# A minibinder for a putative dihydroneopterin aldolase from Ferrimicrobium

Target sequence: MSDVIEIARIELMTHVGLTEAERSTPQPIVIGIRLILDIERGQRDYLGATFDYAVIDRVIPTALMPAPRLLETLAERIIDGIVRDADCTRVDTIEVSVTKCKPPLELICDGVTVTLATQLRDDSAAAQS

Starting binder sequence: SSSPLIFFLWFRAEDREEAVEKAREEVERVLRREIARSRDEEERRRYERFLDRALDGFDYWIRRVKRDPGDGQYLVVFRVR

Predicted starting complex, target first:
Amino acid sequence: MSDVIEIARIELMTHVGLTEAERSTPQPIVIGIRLILDIERGQRDYLGATFDYAVIDRVIPTALMPAPRLLETLAERIIDGIVRDADCTRVDTIEVSVTKCKPPLELICDGVTVTLATQLRDDSAAAQS
Amino acid sequence: SSSPLIFFLWFRAEDREEAVEKAREEVERVLRREIARSRDEEERRRYERFLDRALDGFDYWIRRVKRDPGDGQYLVVFRVR
Repeated sequence: MSDVIEIARIELMTHVGLTEAERSTPQPIVIGIRLILDIERGQRDYLGATFDYAVIDRVIPTALMPAPRLLETLAERIIDGIVRDADCTRVDTIEVSVTKCKPPLELICDGVTVTLATQLRDDSAAAQS
Repeated sequence: SSSPLIFFLWFRAEDREEAVEKAREEVERVLRREIARSRDEEERRRYERFLDRALDGFDYWIRRVKRDPGDGQYLVVFRVR
């Protein structure tokens, strides 16, 4: 059984894009973060039993500088920032999605989303042993 | 939606006051662009409400970021509720 913390639909206007022209003006981006973790249940109401998602307020601004060219780069920076700046001891997997809401495509679509996931804890020891 | 719209913007400016003014101008320009390119009436009205709130100067903060020697680049986080 895996517990989840989700920071859903972080809506931003910011600089991202492959070309300098696209990157030079802010555009609508949506970020989603899912943490698959082991929340300590039956504990008193205590922060140490869970993940302190307030760290996201520091991680997101850092990940946006310098302005990323690729959505993949932004997602990767967010994952790396969470790992660097937060206590991830209970976290099995970090999943980050980044959506470009108005992609520069001739085709009509609701956006382009990149989702990256990183496994932090290796359950293979349980499966191997 | 009651969720805020957050802008992360970078400007070269001589001081904090200039950076904030450039950010206000850019936020207005971007919101007017999004209004003009909205896909439906719901999206358009949403951005129009954000524009109205942004002109009222809701909530913002600024952090100076220096990228080049002898030059200041300001990060302006402009929060529209």

The structures and effects on binding described here were computed, so they are plausible estimates and not measurements.

## The binder's first strand and helices

Trial 1 made the replacements F8V and V30G. In the binder's first strand, Phe8 had packed against target Leu12, Pro61 and Leu64, with backbone hydrogen bonds to Met13 and Thr14. Val30, in the first helix, had rested on target Pro26. The pair was predicted to improve binding, and the result became the working design. Val8 kept the hydrogen bonds and the contacts with Pro61 and Leu64, while Gly30 only grazed the target. Binder Phe7 now reached Pro26, and Trp10 bonded to the backbone of target Pro61. Smaller side chains may have let the binder settle differently, though neither replacement could be credited alone.

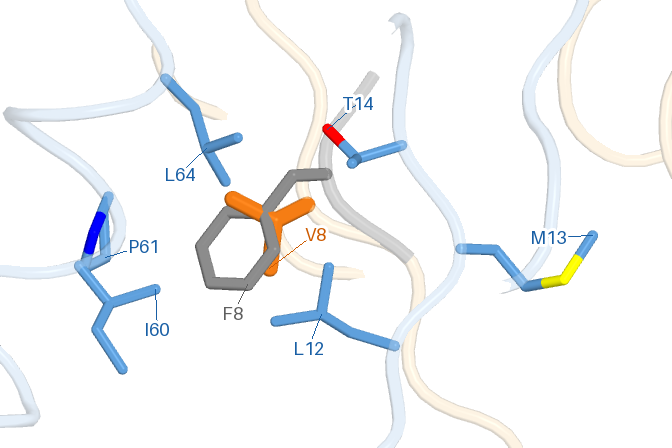
F8V near target Leu12, Met13, Thr14, Pro61 and Leu64, with the old side chain gray, the new one orange and the target's residues blue. Each close-up shows one of several predicted models, with close polar atoms joined by dashes; a bond that most other predictions lack is treated as absent in the text.

Trial 2 combined R33Q and Y47F. Arg33, in the first helix, had lain against target Thr25 and hydrogen-bonded to its backbone. Tyr47, in the second helix, had just brushed target Pro28. Following these replacements, predicted binding was essentially unaltered, and neither was kept. Gln33 still lay against Thr25 without the bond, and Phe47 made no lasting contact. This suggested that the arginine's hydrogen bond was dispensable.

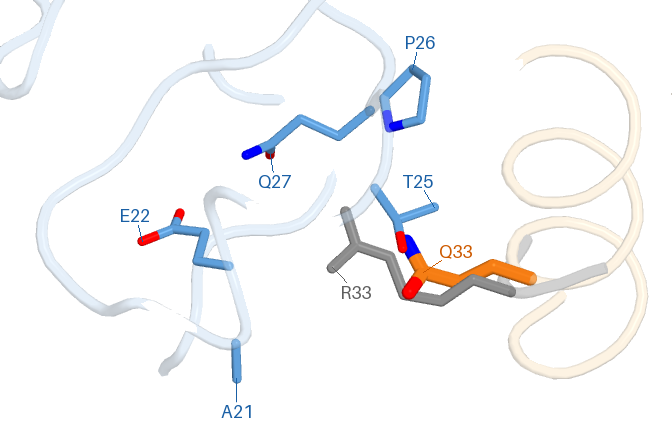
R33Q beside target Thr25, Pro26 and Gln27.

Trial 3 paired L9F with E34L. Leu9 had packed against target Pro26, and Glu34 had touched target Pro28 and formed a salt bridge with Lys102. Introducing the pair greatly lowered the predicted affinity, so it was dropped. Phe9 added target His15 to its contacts, and Leu34 met Met13 and Lys102. The salt bridge was gone, as was a hydrogen bond from binder Arg37 to Lys102. Removing an acid from beside this lysine was a plausible cost, although the bulkier Phe9 could also have contributed.

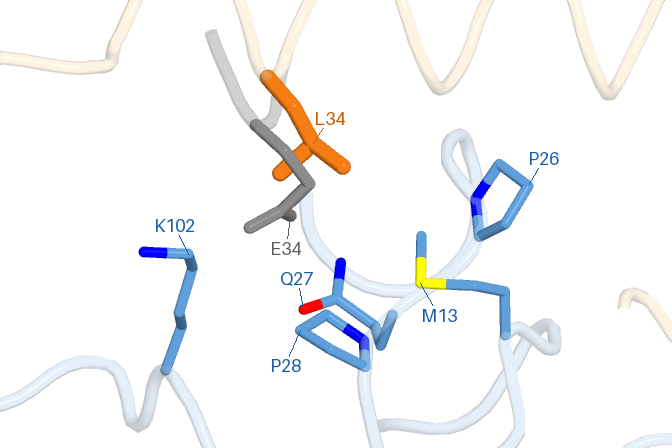
E34L among target Met13, Pro28 and Lys102.

## Around target Pro61, Leu64 and Thr25

Trial 4 tested V8D and R29L. Val8 had sat against target Pro61 and Leu64, while Arg29, in the first helix, had skimmed target Ser24 and Thr25. The replacements were predicted to weaken binding sharply and were discarded. Asp8 kept the backbone bonds but lost Pro61, and Leu29 packed against Thr25. Binder Trp10 also lost Leu64, and binder Leu75 lost Pro61. A carboxylate is costly to strip of water, which probably made it a poor match for this nonpolar patch.

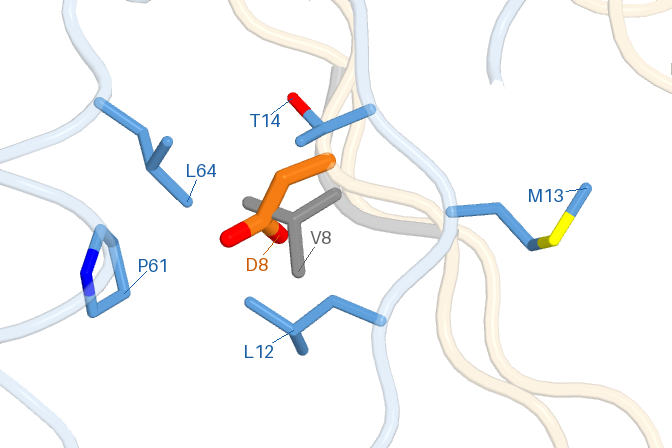
V8D near target Met13, Thr14, Pro61 and Leu64.

Trial 5 brought in R33D and L75V. Arg33 had contacted target Thr25, and Leu75, in the third strand, had covered target Pro61. Following the replacements, modelled binding was much reduced, and the working design stood. Asp33 hydrogen-bonded to Thr25 but no longer packed against it. Val75 touched target Met65 instead of Pro61, and binder Trp10 lost its bond to the Pro61 backbone. Both new side chains were shorter, so lost packing at either site could have been responsible.

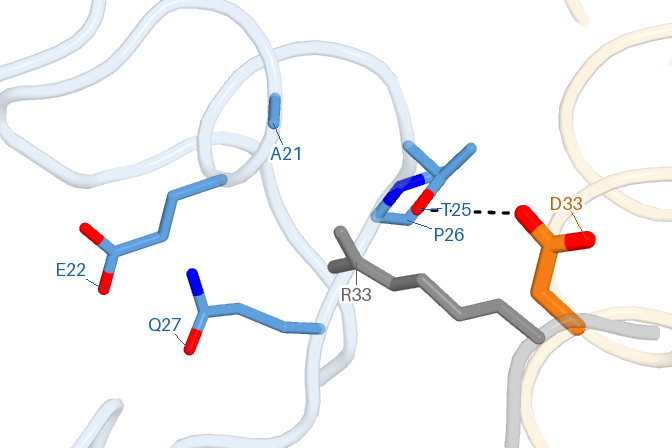
R33D near target Glu22, Thr25 and Pro26.

Trial 6 joined V8H to R39H. Val8 had contacted target Pro61 and Leu64. Arg39, in a loop, had leaned on target Lys102 and bonded to the backbone of Cys109. Introducing the histidines cut the predicted affinity substantially, and they were not retained. His8 preserved the valine's contacts, but His39 only brushed target Ile108. Binder Trp10 lost its bond to Pro61, and Arg33 came away from Thr25. Histidine likely lacked the reach needed at position 39, and its polar ring may have suited position 8 poorly.

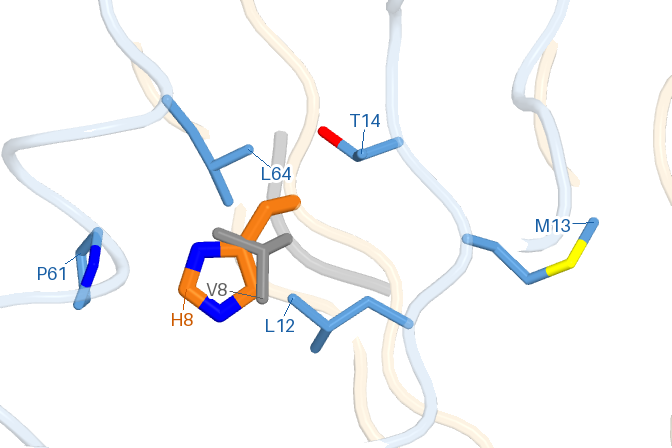
V8H near target Met13, Thr14, Pro61 and Leu64.

Trial 7 tried V8N with R29Y. Val8 had occupied the target's Pro61 and Leu64 patch, and Arg29 had lightly touched target Ser24 and Thr25. The pair was predicted to weaken binding greatly and was set aside. Asn8 made the same contacts as valine, and Tyr29 lay against Thr25, while binder Arg33 and Arg37 lost hydrogen bonds to Thr25 and Lys102, respectively. The contacts alone did not explain so large a drop. Asparagine, like aspartate and histidine, may have placed polar atoms where a nonpolar surface fitted better.

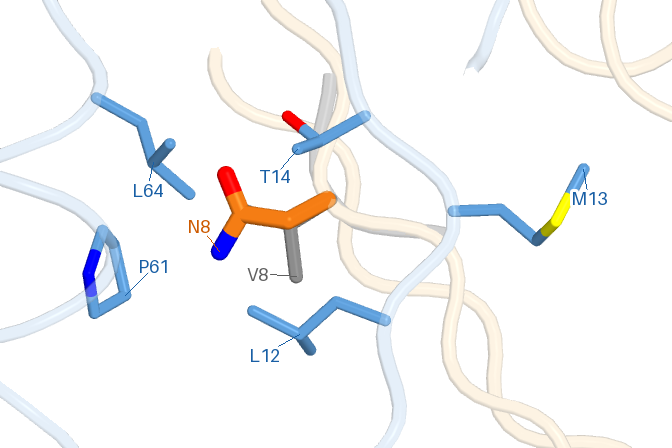
V8N near target Met13, Thr14, Pro61 and Leu64.

## Target Leu12, Met13 and Met65

Trial 8 made I6V and Q73L. Ile6 had formed a backbone hydrogen bond with target Met13, and Gln73, in the third strand, had touched target Met65. Following these replacements, predicted binding was enhanced, and both entered the working design. Val6 kept the bond and packed against target Leu12, while Leu73 stayed on Met65. Binder Arg29 also settled against Thr25. Leucine plausibly made a better partner for methionine than a polar amide had, but its share of the gain could not be separated from that of Val6.

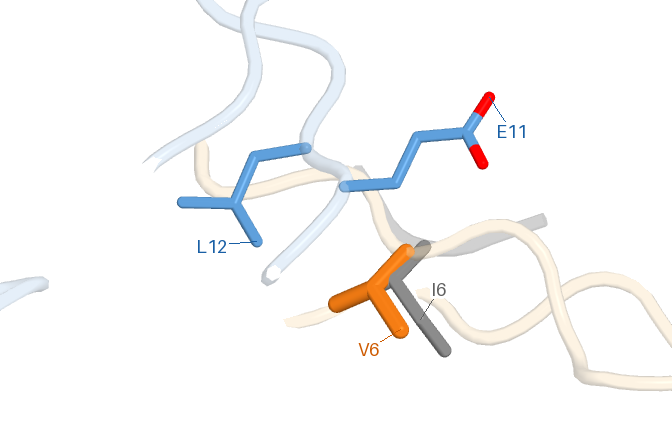
I6V beside target Glu11 and Leu12.

Trial 9 combined V8A and G30A. Val8 had packed against target Leu12, Pro61 and Leu64, and Gly30 had lain at the edge of contact with target Met13, Thr25 and Pro26. Introducing the alanines lowered the computed affinity steeply, so neither was kept. Ala8 retained only its backbone bonds, and Ala30 pressed against Pro26. Binder Arg29 lost its packing on Thr25. Alanine was probably too small to fill the patch at position 8, while the added methyl at position 30 may have displaced the helix.

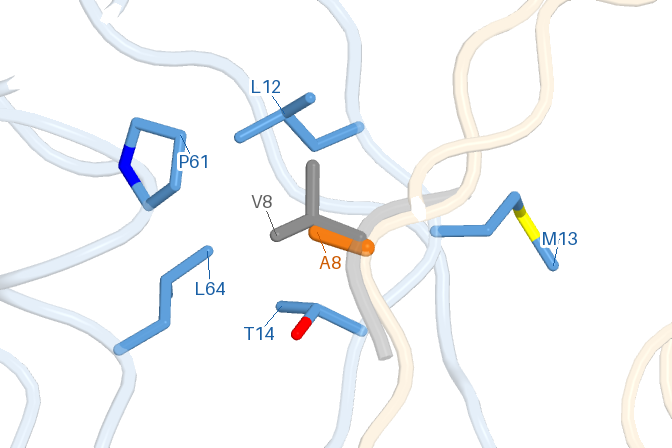
V8A near target Leu12, Pro61 and Leu64.

Trial 10 paired L5I with W10V, both in the first strand. Leu5 had touched target Glu11 and Met13. Trp10 had packed against target Pro61, Leu64 and Met65 and bonded to the Pro61 backbone. The pair was predicted to weaken binding and was dropped. Ile5 only grazed Met13, Val10 kept just Met65, and binder Val6 and Val8 both lost Leu12. Valine had neither the breadth of the indole ring nor its hydrogen-bond donor, which likely accounted for part of the loss.

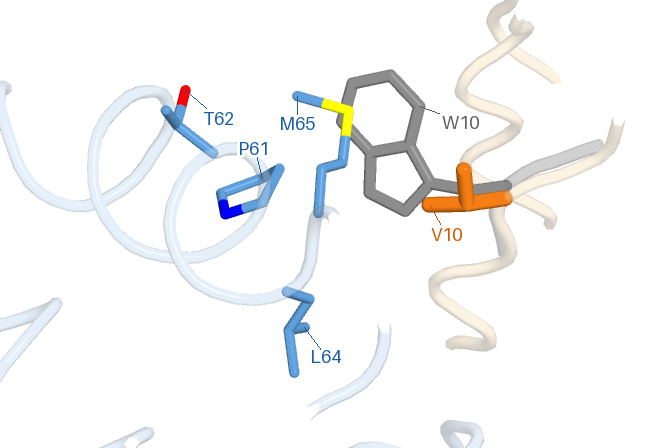
W10V near target Pro61, Leu64 and Met65.

Trial 11 tested W10L and E26R. Trp10 had spanned target Pro61, Leu64 and Met65, while Glu26, in the first helix, had lightly touched target His15 and Ser24 through Pro26. Following the replacements, predicted binding was strongly reduced, and the working design was unchanged. Leu10 met Met65 and Pro66 but lost Leu64 and the bond to Pro61. Arg26 packed against Pro26, and binder Leu73 left Met65. Nonpolar character alone seemed insufficient at position 10, though the charge reversal at position 26 may have added to the cost.

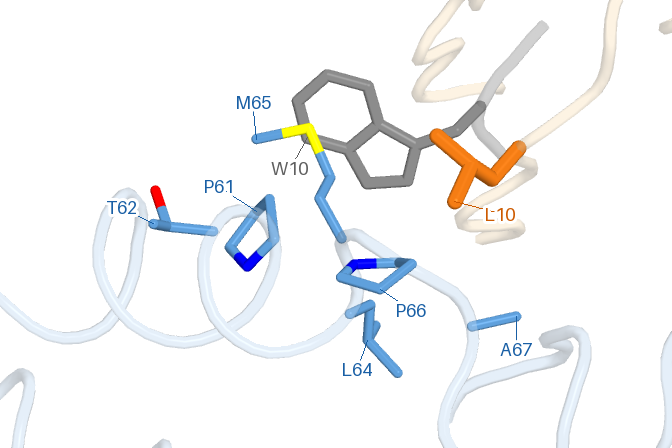
W10L near target Pro61, Leu64, Met65 and Pro66.

## The helices facing target Thr25 and Pro26

Trial 12 introduced G30I and Y47I. Gly30 had made only glancing contact with target Met13, Thr25 and Pro26, as had Tyr47 with target Pro28. These replacements greatly lowered the predicted affinity and were discarded. No reliable binding arrangement emerged, so new contacts could not be assigned. A branched side chain at position 30 may have crowded the target, consistent with the valine and alanine trials, but Ile47 might also have disturbed the binder's fold.

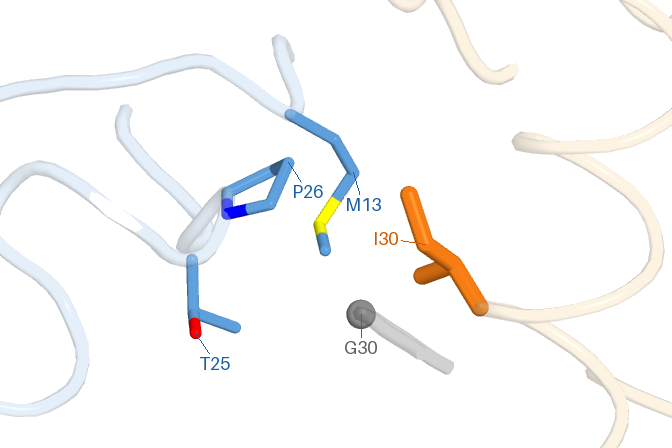
G30I near target Met13, Thr25 and Pro26.

Trial 13 made R33L and R53L. Arg33 had packed against target Thr25 and hydrogen-bonded to it, while Arg53, in the second helix, had no persistent target contact. The pair was predicted to improve binding and was carried into the working design. Leu33 kept the packing, and binder Arg29 now supplied a hydrogen bond to Thr25. Leu53 remained away from the target. Leucine may have covered the threonine well while leaving its polar atoms to Arg29, although an indirect effect of Leu53 on the fold was also possible.

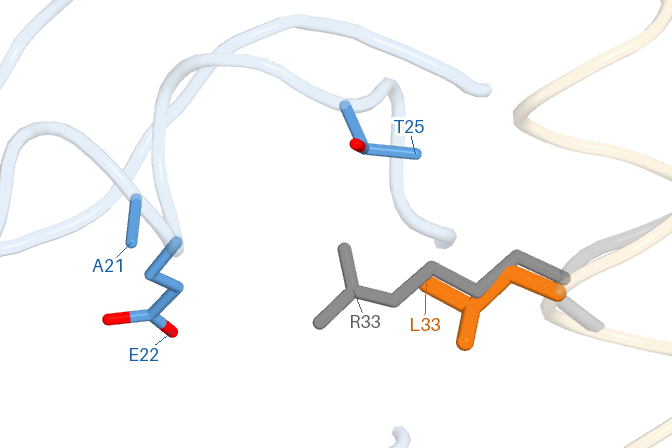
R33L beside target Ala21, Glu22 and Thr25.

## The target's Pro61 to Met65 segment

Trial 14 combined W10P and L33Q. Trp10 had bonded to the backbone of target Pro61 and covered Leu64 and Met65, and Leu33 had rested on target Thr25. Following the replacements, modelled binding was reduced, and neither was kept. Pro10 touched only Met65, whereas Gln33 still packed against Thr25. The lost tryptophan contacts were the more visible explanation, and proline also tends to disrupt strands.

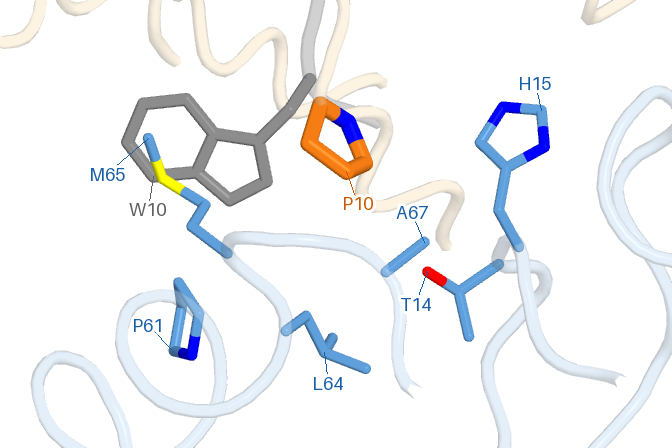
W10P near target Pro61, Leu64 and Met65.

Trial 15 paired W10P with R29K. Trp10 had held the same contacts, and Arg29 had packed against target Thr25 while bonding to it and to the Ser24 backbone. Introducing this pair lowered the expected affinity, so it was dropped. Pro10 met target Met65 and Ala67. Lys29 kept the Ser24 bond and the packing but lost the bond to Thr25, perhaps because its amine could not bridge both residues as arginine's broader tip had.

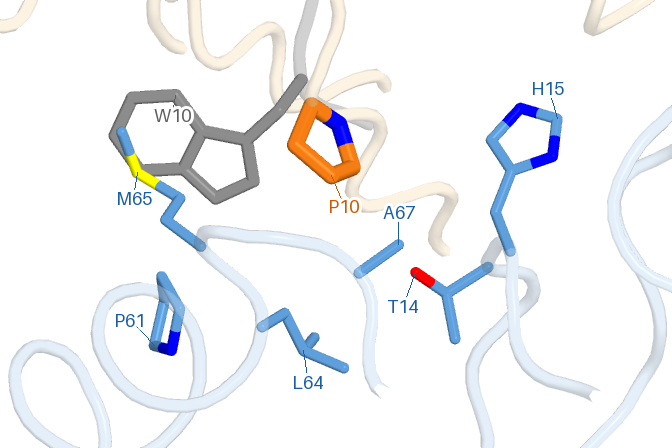
W10P near target Leu64, Met65 and Ala67.

Trial 16 tried W10P with E34Q. Trp10 had again contacted target Pro61, Leu64 and Met65, and Glu34 had touched target Pro28 and paired with Lys102. The replacements were predicted to weaken binding and were not retained. Pro10 only skimmed the target, and Gln34 kept Pro28 but exchanged the salt bridge for a hydrogen bond. Similar losses with different partners pointed to W10P as the shared cause, leaving the cost of each partner uncertain.

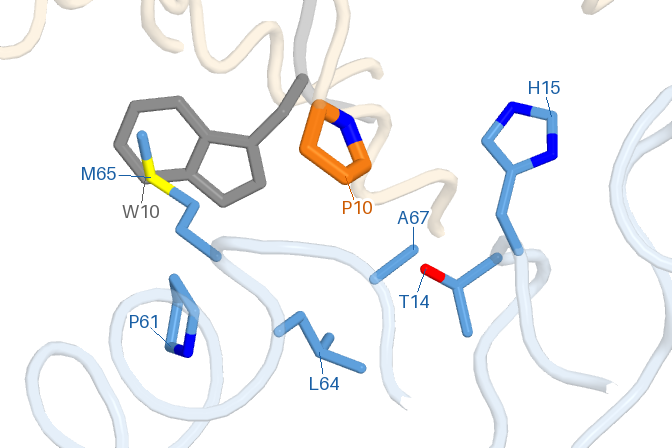
W10P near target Thr14, His15, Leu64, Met65 and Ala67.

Trial 17 tested W10F and D68N. Trp10 had both packed against and bonded to this target segment, while Asp68, in a loop, had no stable target contact. Following the pair, predicted binding was reduced, and the working design stood. Phe10 preserved the packing with target Leu64 and Met65 but could not bond to Pro61, and Asn68 just brushed Met65. This suggested that the indole's NH mattered as well as its bulk, though D68N was not tested separately.

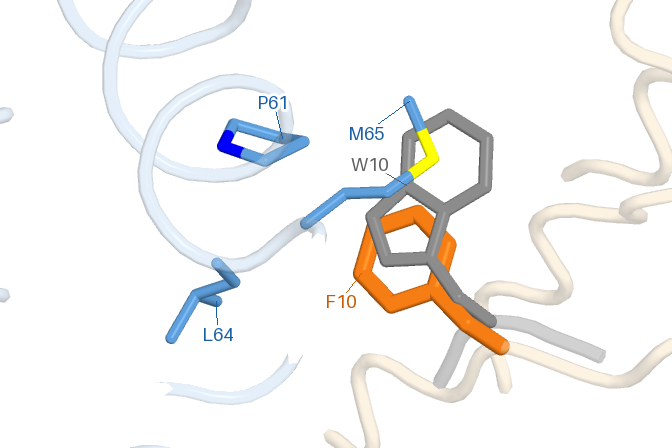
W10F near target Pro61, Leu64 and Met65.

## Target Pro26 and Met65

Trial 18 made L9F and L73V. Leu9 had packed against target Pro26, and Leu73 against target Met65. Introducing the pair lowered the predicted affinity, and it was set aside. Phe9 touched Pro26 and target His15, and Val73 still reached Met65, but binder Glu26 lost its packing on Pro26. The ring may have crowded that site, or valine may have covered Met65 less well. As in trial 3, reaching His15 brought no net gain.

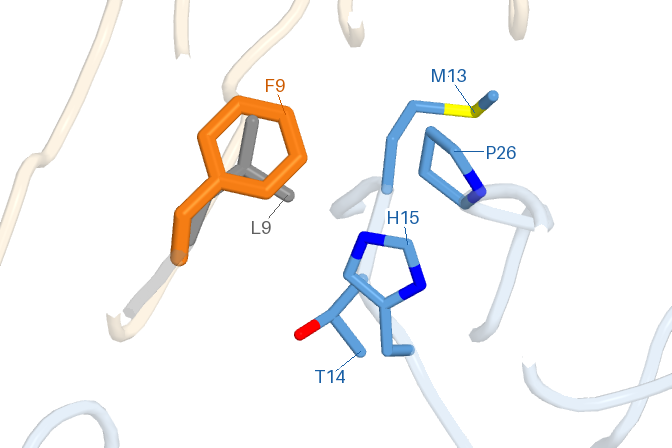
L9F near target His15 and Pro26.

Trial 19 combined L9K and L73V, at the leucines that had contacted target Pro26 and Met65. The pair was predicted to weaken binding severely and was discarded. The complex could not be modelled with confidence. Since L73V was shared with trial 18, lysine appeared worse than phenylalanine at position 9, probably because it put a charge into a nonpolar contact.

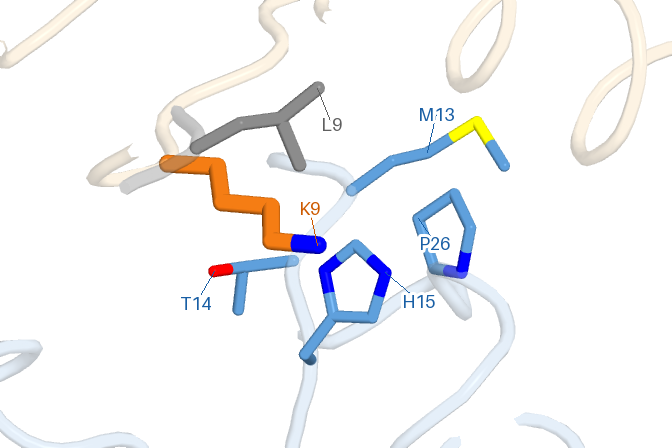
L9K near target Met13, His15 and Pro26.

## The resulting design and what the target favors

The best design came from trial 13 and carried I6V, F8V, V30G, R33L, R53L and Q73L. It was predicted to bind far better than the starting binder, with a confidently modelled interface.

Final binder sequence: SSSPLVFVLWFRAEDREEAVEKAREEVERGLRLEIARSRDEEERRRYERFLDLALDGFDYWIRRVKRDPGDGLYLVVFRVR

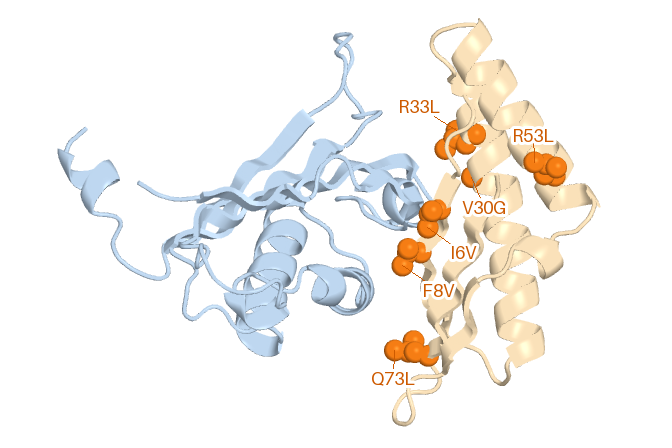
The whole final complex, with the target pale blue, the binder pale orange and the side chains that differ from the start as orange spheres.

The predictions favored a binder strand paired with the target's strand, through backbone bonds from Val6 and Val8 to target Met13 and from Val8 to Thr14. Leu5 and Phe7 flanked Met13, and Phe7 and Leu9 covered target Pro26. Position 8 did best with a compact, branched, nonpolar side chain against target Pro61 and Leu64. Position 10 did best with tryptophan, which covered target Leu64 and Met65 while bonding to the Pro61 backbone. Leucines at positions 73 and 75 completed that patch.

Along the first helix, the predictions favored glycine at position 30, leucine at 33 against target Thr25, and arginine at 29 bonding to Ser24 and Thr25. Target Lys102 was met by the acids Glu34 and Glu43, while the long Arg39 reached the backbone of target Cys101 and Cys109.

They disfavored polar residues or alanine at position 8, phenylalanine or lysine at 9, every tested substitute for Trp10, added bulk at 30, aspartate at 33, loss of the acid at 34 and histidine at 39. Because the replacements came in pairs, each of these preferences remained an inference.